User: The target is protein-glutamine glutaminase from Massilia: MNTHSMNHTSHVLTGQMQIGQGEQVLTALLGSCVGIGIIWRKQRRCGLAHCFLPEGIETGEDSARYVSAAVPRLLAAMGVRREQYDEVDVVIAGGARMLNLRTHDGAVGARNIAAARSQISLRGLQVAFQDVGGSQGRRLSIDCDRQTFSVVRIQSAQREQMVAA
The starting nanobody, numbered sequentially like the target, is: QVQLVESGGGVVQAGGSLRLSCAASGSISSIYRMAWYRQAPGNVRRLVAAIRTGNGRTNYEDSVRGRFTISRDNAENTVSLQMNSLKPEDTAIYYCNVASLIVTQNASEESWGQGTQVTVSS

Reply: Every structure and binding effect here is a computer prediction, not a measurement.

User: What does A99Y+A107S do? In the binder's CDR3, A99 grazes target R41 and A107 rests against target S150.

Reply: It is predicted to impair binding. Y99 lies against target R41 and Q147, and S107 still meets S150. These contacts don't explain the setback, so the start remains the incumbent.

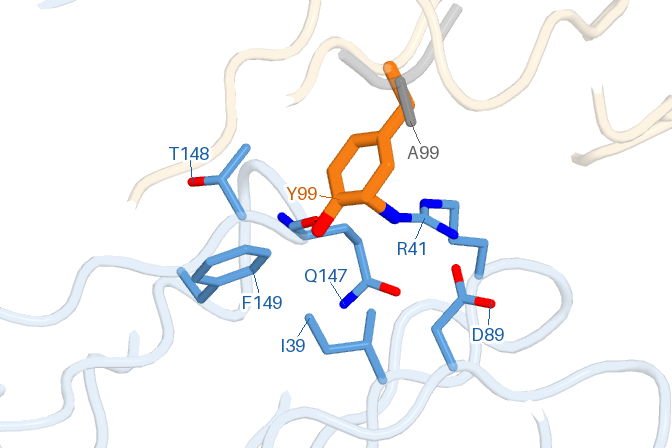
A99Y near target R41, Q147 and T148, with the old side chain gray, the new one orange and target residues blue. Each close-up shows one of several predicted models, with close polar atoms joined by dashes; the text goes by what most predictions agree on, which may be fewer bonds.

User: And A107S alone, at that contact with target S150?

Reply: Predicted binding is essentially unchanged, and the incumbent stays. Serine sits against S150 as alanine does, so the previous loss probably involves Y99, alone or in combination.

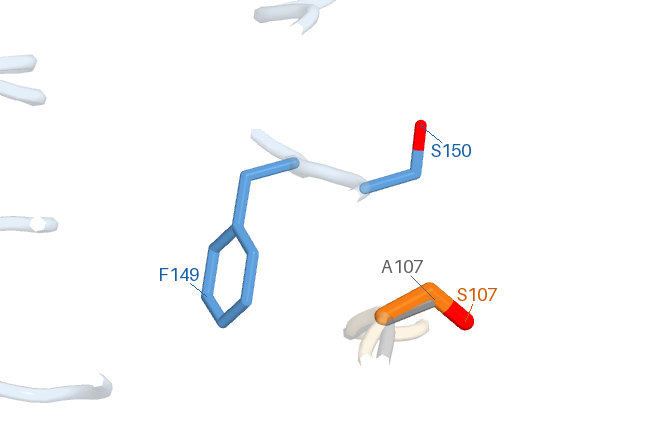
A107S beside target F149 and S150.

User: What about A99Y+L101I? A99 skims target R41, while L101, also in CDR3, lies against target F129 and F149.

Reply: This pair is predicted to improve binding and becomes the incumbent. Y99 hydrogen-bonds to target R41 and the Q147 backbone, and packs against both residues and T148. I101 contacts A128 and F149, while binder Y32 switches its hydrogen bond from R41 to D89. Isoleucine may let the tyrosine settle better, though neither swap is isolated here.

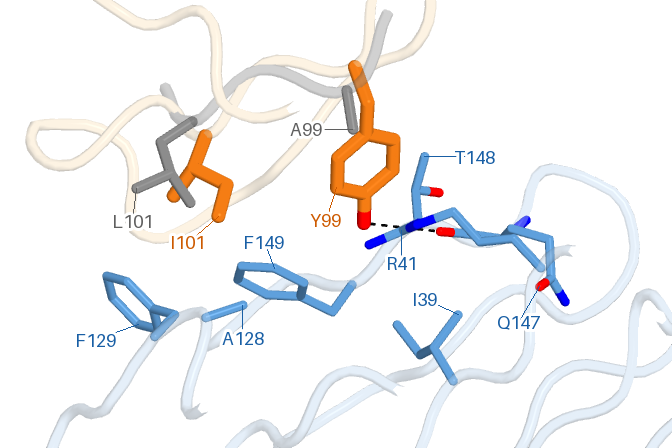
A99Y+L101I among target R41, A128, F129, Q147 and F149.

User: How does S30N+N106R fare? S30 in CDR1 has no lasting target contact. N106 in CDR3 touches target F129, hydrogen-bonds to D131 and pairs backbones with V151.

Reply: The variant is expected to be a stronger binder, and both swaps carry forward. N30 stays clear of the target. R106 keeps the backbone pairing and lies along F129, V151 and R153, despite R153's like charge. Its longer reach plausibly helps, but the credit belongs to the pair.

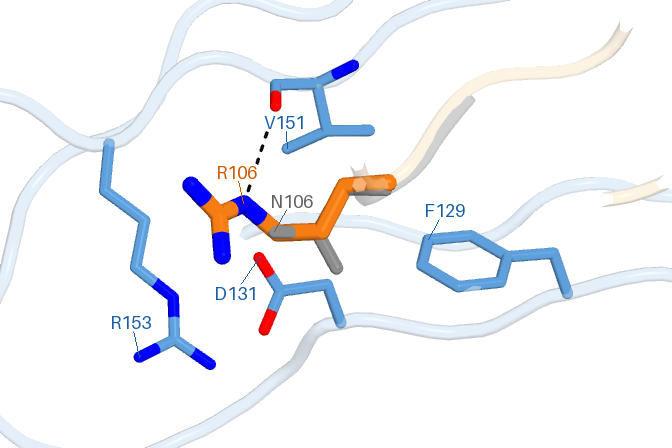
N106R with target F129, D131, V151 and R153.

User: Consider Y32H+S108Y. Y32 in CDR1 hydrogen-bonds to target D89 and touches A128; S108 in CDR3 pairs backbones with target F149.

Reply: That is predicted to diminish binding sharply, leaving the incumbent in place. No reliable bound arrangement emerges. Tyrosine might crowd the backbone pairing, or histidine might fall short of D89; the two can't be separated.

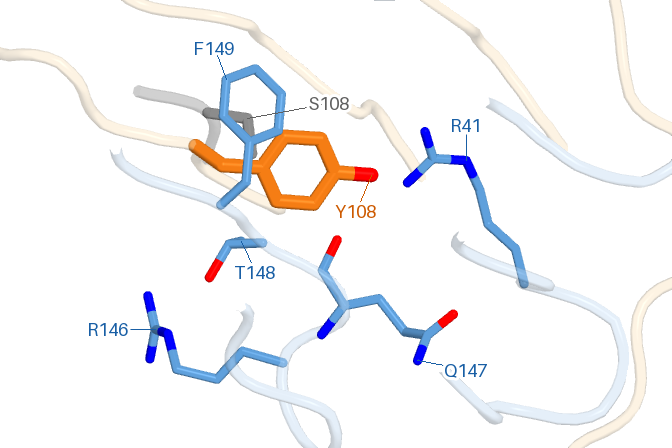
S108Y laid onto the earlier design's pose, near target Q147, T148 and F149.

User: What happens with E110T? This CDR3 glutamate forms a salt bridge with target R44.

Reply: The swap is expected to help, giving a new incumbent. T110 gives up the bridge and only brushes target R146 and T148. The contacts don't explain the gain, though an exposed salt bridge can be worth little once the cost of shedding water is paid.

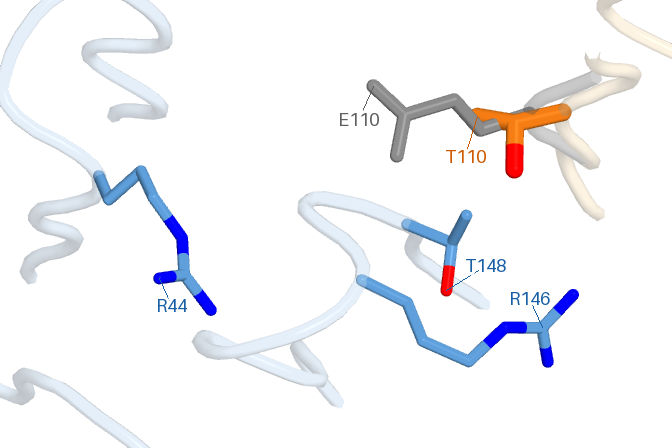
E110T near target R44, R146 and T148.

User: And T110W, replacing that light touch on target R146 and T148?

Reply: It is expected to hurt badly, so T110 stays. W110 hydrogen-bonds to the R146 backbone, but binder Y99 loses its packing against target Q147 and T148. The bulky ring probably disturbs a more valuable neighbor.

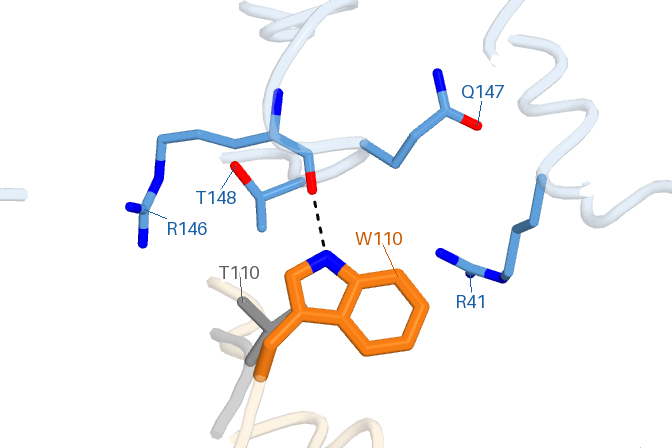
T110W near target R41, R146, Q147 and T148.

User: What about R33G in CDR1? R33 leans on target R41, although both are positive.

Reply: A much weaker binder is expected, and the incumbent holds. G33 makes no stable contact and the binder shifts. Binder Y32, L47 and R52 lose, respectively, the D89 hydrogen bond, the K42 contact and the D86 backbone bond. Glycine removes the like charge, but probably also the bulk and rigidity that steady this region.

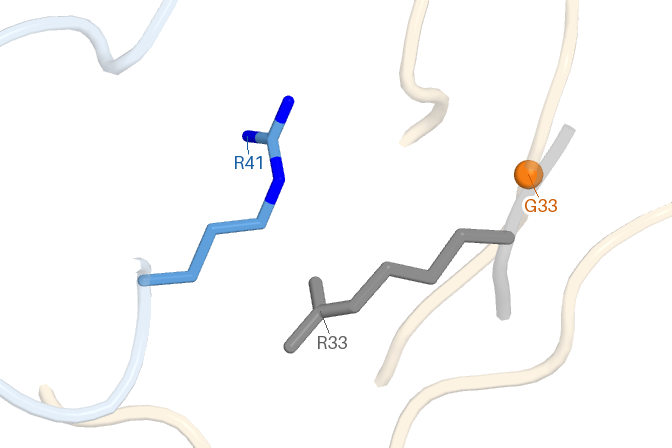
R33G beside target R41.

User: How about R106K? In the incumbent, R106 bridges to target D131, lies along F129, V151 and R153, and pairs backbones with V151.

Reply: Binding is predicted to stay about level, so R106 remains. Lysine preserves the packing and backbone pairing, and touches D131 without the salt bridge. A long side chain seems to matter more than that bridge.

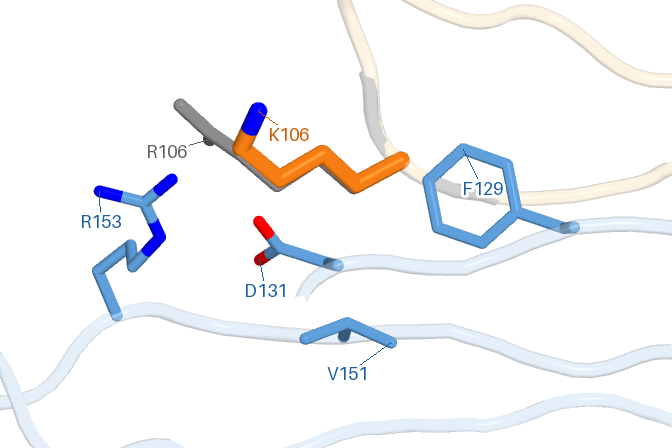
R106K with target F129, D131, V151 and R153.

User: And S108G? S108 pairs backbones with target F149, rests against it and makes a further hydrogen bond to its backbone.

Reply: This is predicted to impair binding and is dropped. G108 retains only the backbone pairing. Contacts around target R41 and D89 also rearrange, with binder Y99 losing its R41 hydrogen bond. Serine's small polar side chain likely helps hold CDR3 against the strand.

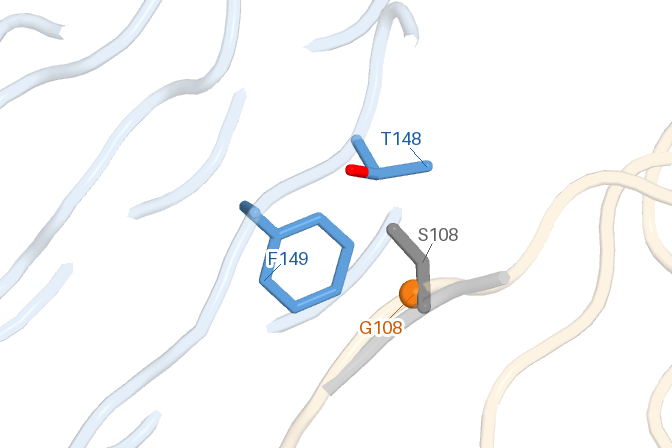
S108G beside target T148 and F149.

User: What does R52I+V103T do? R52 in CDR2 forms a salt bridge with target D89, hydrogen-bonds to the D86 and V88 backbones and touches Q126. V103 in CDR3 grazes target F129.

Reply: It is predicted to diminish binding severely, so the incumbent stands. No dependable pose is found. Isoleucine cannot make arginine's polar bonds, making R52I the likelier cause, although V103T may contribute.

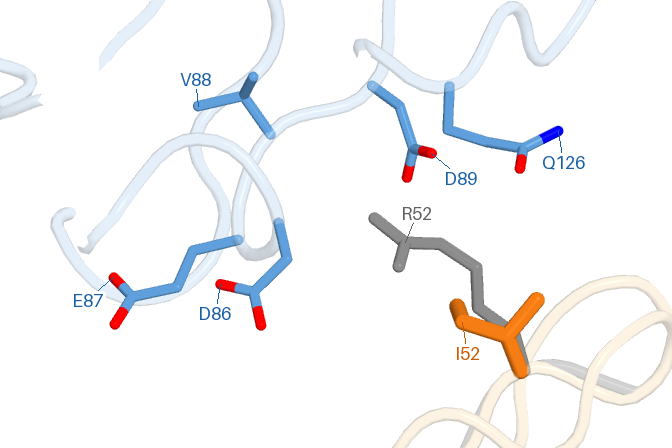
R52I laid onto the earlier design's pose, near target D86, V88, D89 and Q126.

User: What about R106K+A107P? R106 spans target F129, D131, V151 and R153, and A107 sits against S150.

Reply: The pair is expected to hurt greatly and is set aside. The model cannot place the binder with confidence. Since R106K alone is neutral, proline is the suspect: its constrained backbone probably distorts the stretch that pairs with target F149 and V151.

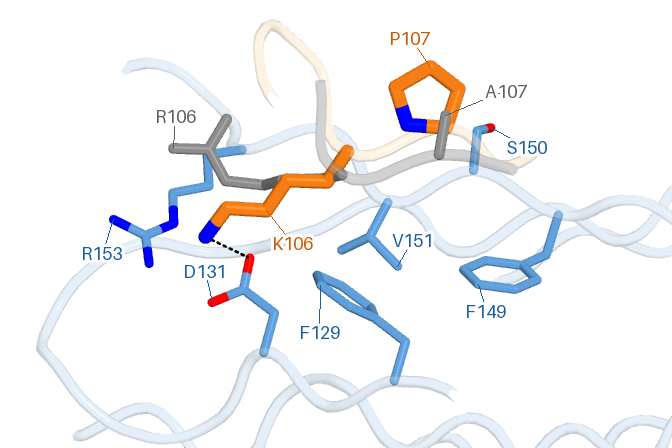
R106K+A107P near target F129, F149, S150 and V151.

User: And R106G+T110D? R106 has those same contacts, while T110 skims target R146 and T148.

Reply: This variant is expected to be a weaker binder, and the incumbent continues. G106 keeps only the V151 backbone pairing. D110 bridges to target R41, while binder Y99 loses its R41 hydrogen bond and Q147 packing. Lost packing at 106, competition for R41, or both could be responsible.

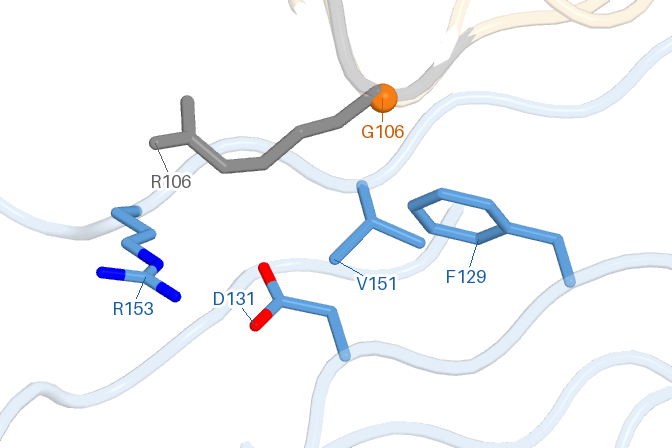
R106G with target F129, D131, V151 and R153.

User: How does R33K+N55S fare? R33 leans on target R41, and N55 in CDR2 just reaches target Q126.

Reply: Little change in binding is predicted, so neither swap is kept. K33 forms a salt bridge with target D89, and S55 has no persistent contact. Target R41 hydrogen-bonds to binder Y37 and N97 instead of Y99. The gains and losses may cancel.

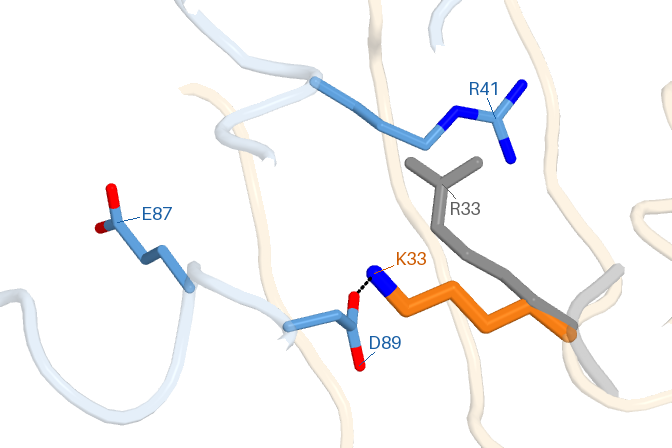
R33K near target R41, E87 and D89.

User: What about T110L, where threonine brushes target R146 and T148?

Reply: It is expected to neither help nor hurt, and T110 stays. Leucine packs more fully against both residues, so extra contact here apparently adds little.

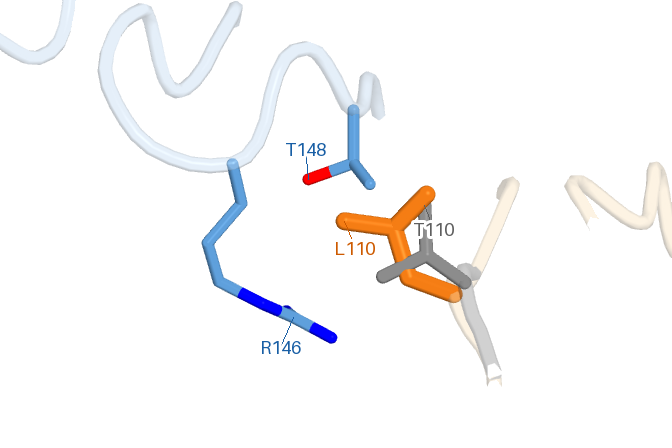
T110L beside target R146 and T148.

User: Consider Y99A+R106K. Y99 hydrogen-bonds to target R41 and the Q147 backbone and touches T148; R106 spans target F129, D131, V151 and R153.

Reply: This is predicted to impair binding heavily, and the incumbent remains. A99 hardly reaches R41, binder I101 loses target A128, and binder Y32 swings from D89 back to R41. K106 keeps the packing and backbone pairing, as it does in the neutral single swap, so the loss points to Y99 as a key residue in this setting.

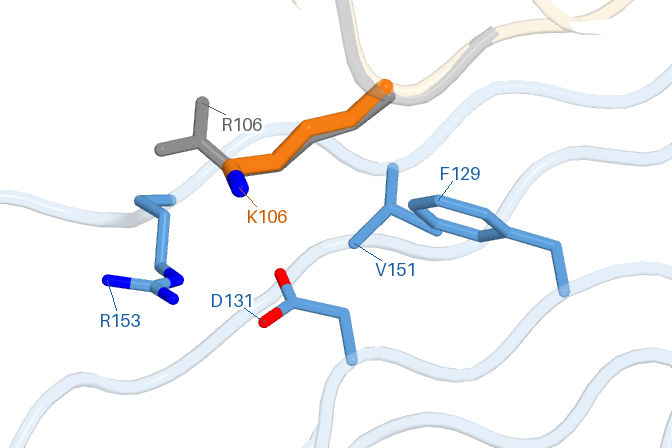
R106K with target F129, D131, V151 and R153.

User: And R57S+T110S? R57 in CDR2 forms a salt bridge with target D86, and T110 grazes target R146 and T148.

Reply: Predicted binding is much the same, so the incumbent is retained. S57 loses steady contact, S110 grazes the same residues, and binder V103 settles against target F129. The D86 bridge looks dispensable, unless other changes offset its loss.

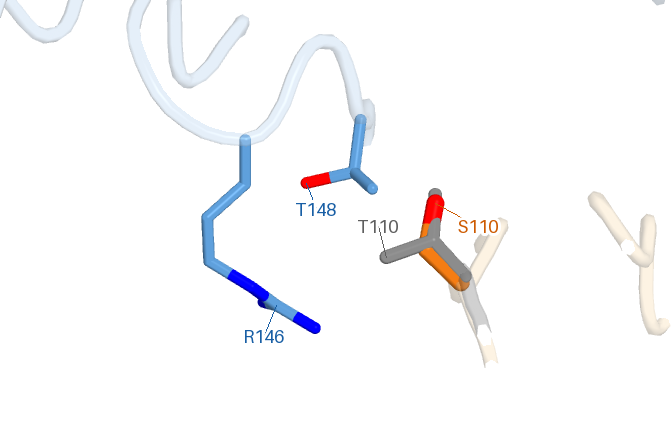
T110S beside target R146 and T148.

User: Which design comes out best?

Reply: The one carrying S30N+A99Y+L101I+N106R+E110T, expected to be a much stronger binder than the start, with a confidently modelled interface: QVQLVESGGGVVQAGGSLRLSCAASGSISNIYRMAWYRQAPGNVRRLVAAIRTGNGRTNYEDSVRGRFTISRDNAENTVSLQMNSLKPEDTAIYYCNVYSIIVTQRASETSWGQGTQVTVSS

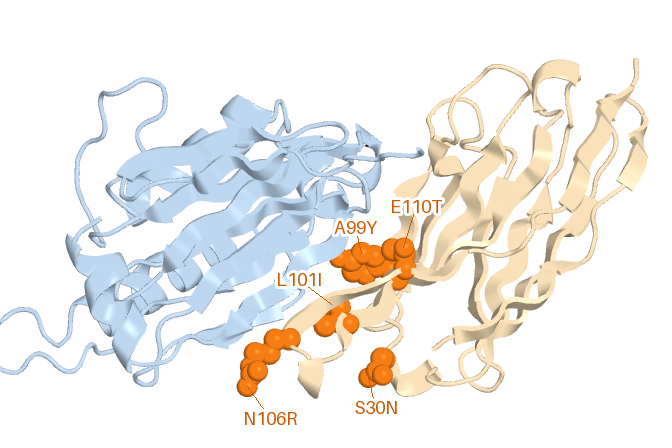
The whole final complex, with the target pale blue, the binder pale orange and side chains that differ from the start as orange spheres.

User: What does this target want from a binder?

Reply: The predictions favor a CDR3 that pairs backbones with the target strand from F149 to V151. That suggests a long side chain such as arginine or lysine at binder position 106, alanine or serine at 107, and serine at 108. They also favor binder Y99 against target R41, Q147 and T148, accompanied by I101 against A128, F129 and F149.

Around target R41 and D89, they favor keeping binder Y32 and R52, although both are changed only in paired swaps, and a long, positive side chain at 33. Binder positions 55 and 57 appear tolerant. Position 110 suits an uncharged residue of modest size, such as threonine, serine or leucine.

The predictions argue against glycine at binder positions 33 and 108, proline at 107, and tryptophan or glutamate at 110. Paired swaps also cast doubt on glycine at 106, tyrosine at 108 and aspartate at 110. Preserving the backbone pairing and the packing around Y99 appears to count for more than adding salt bridges.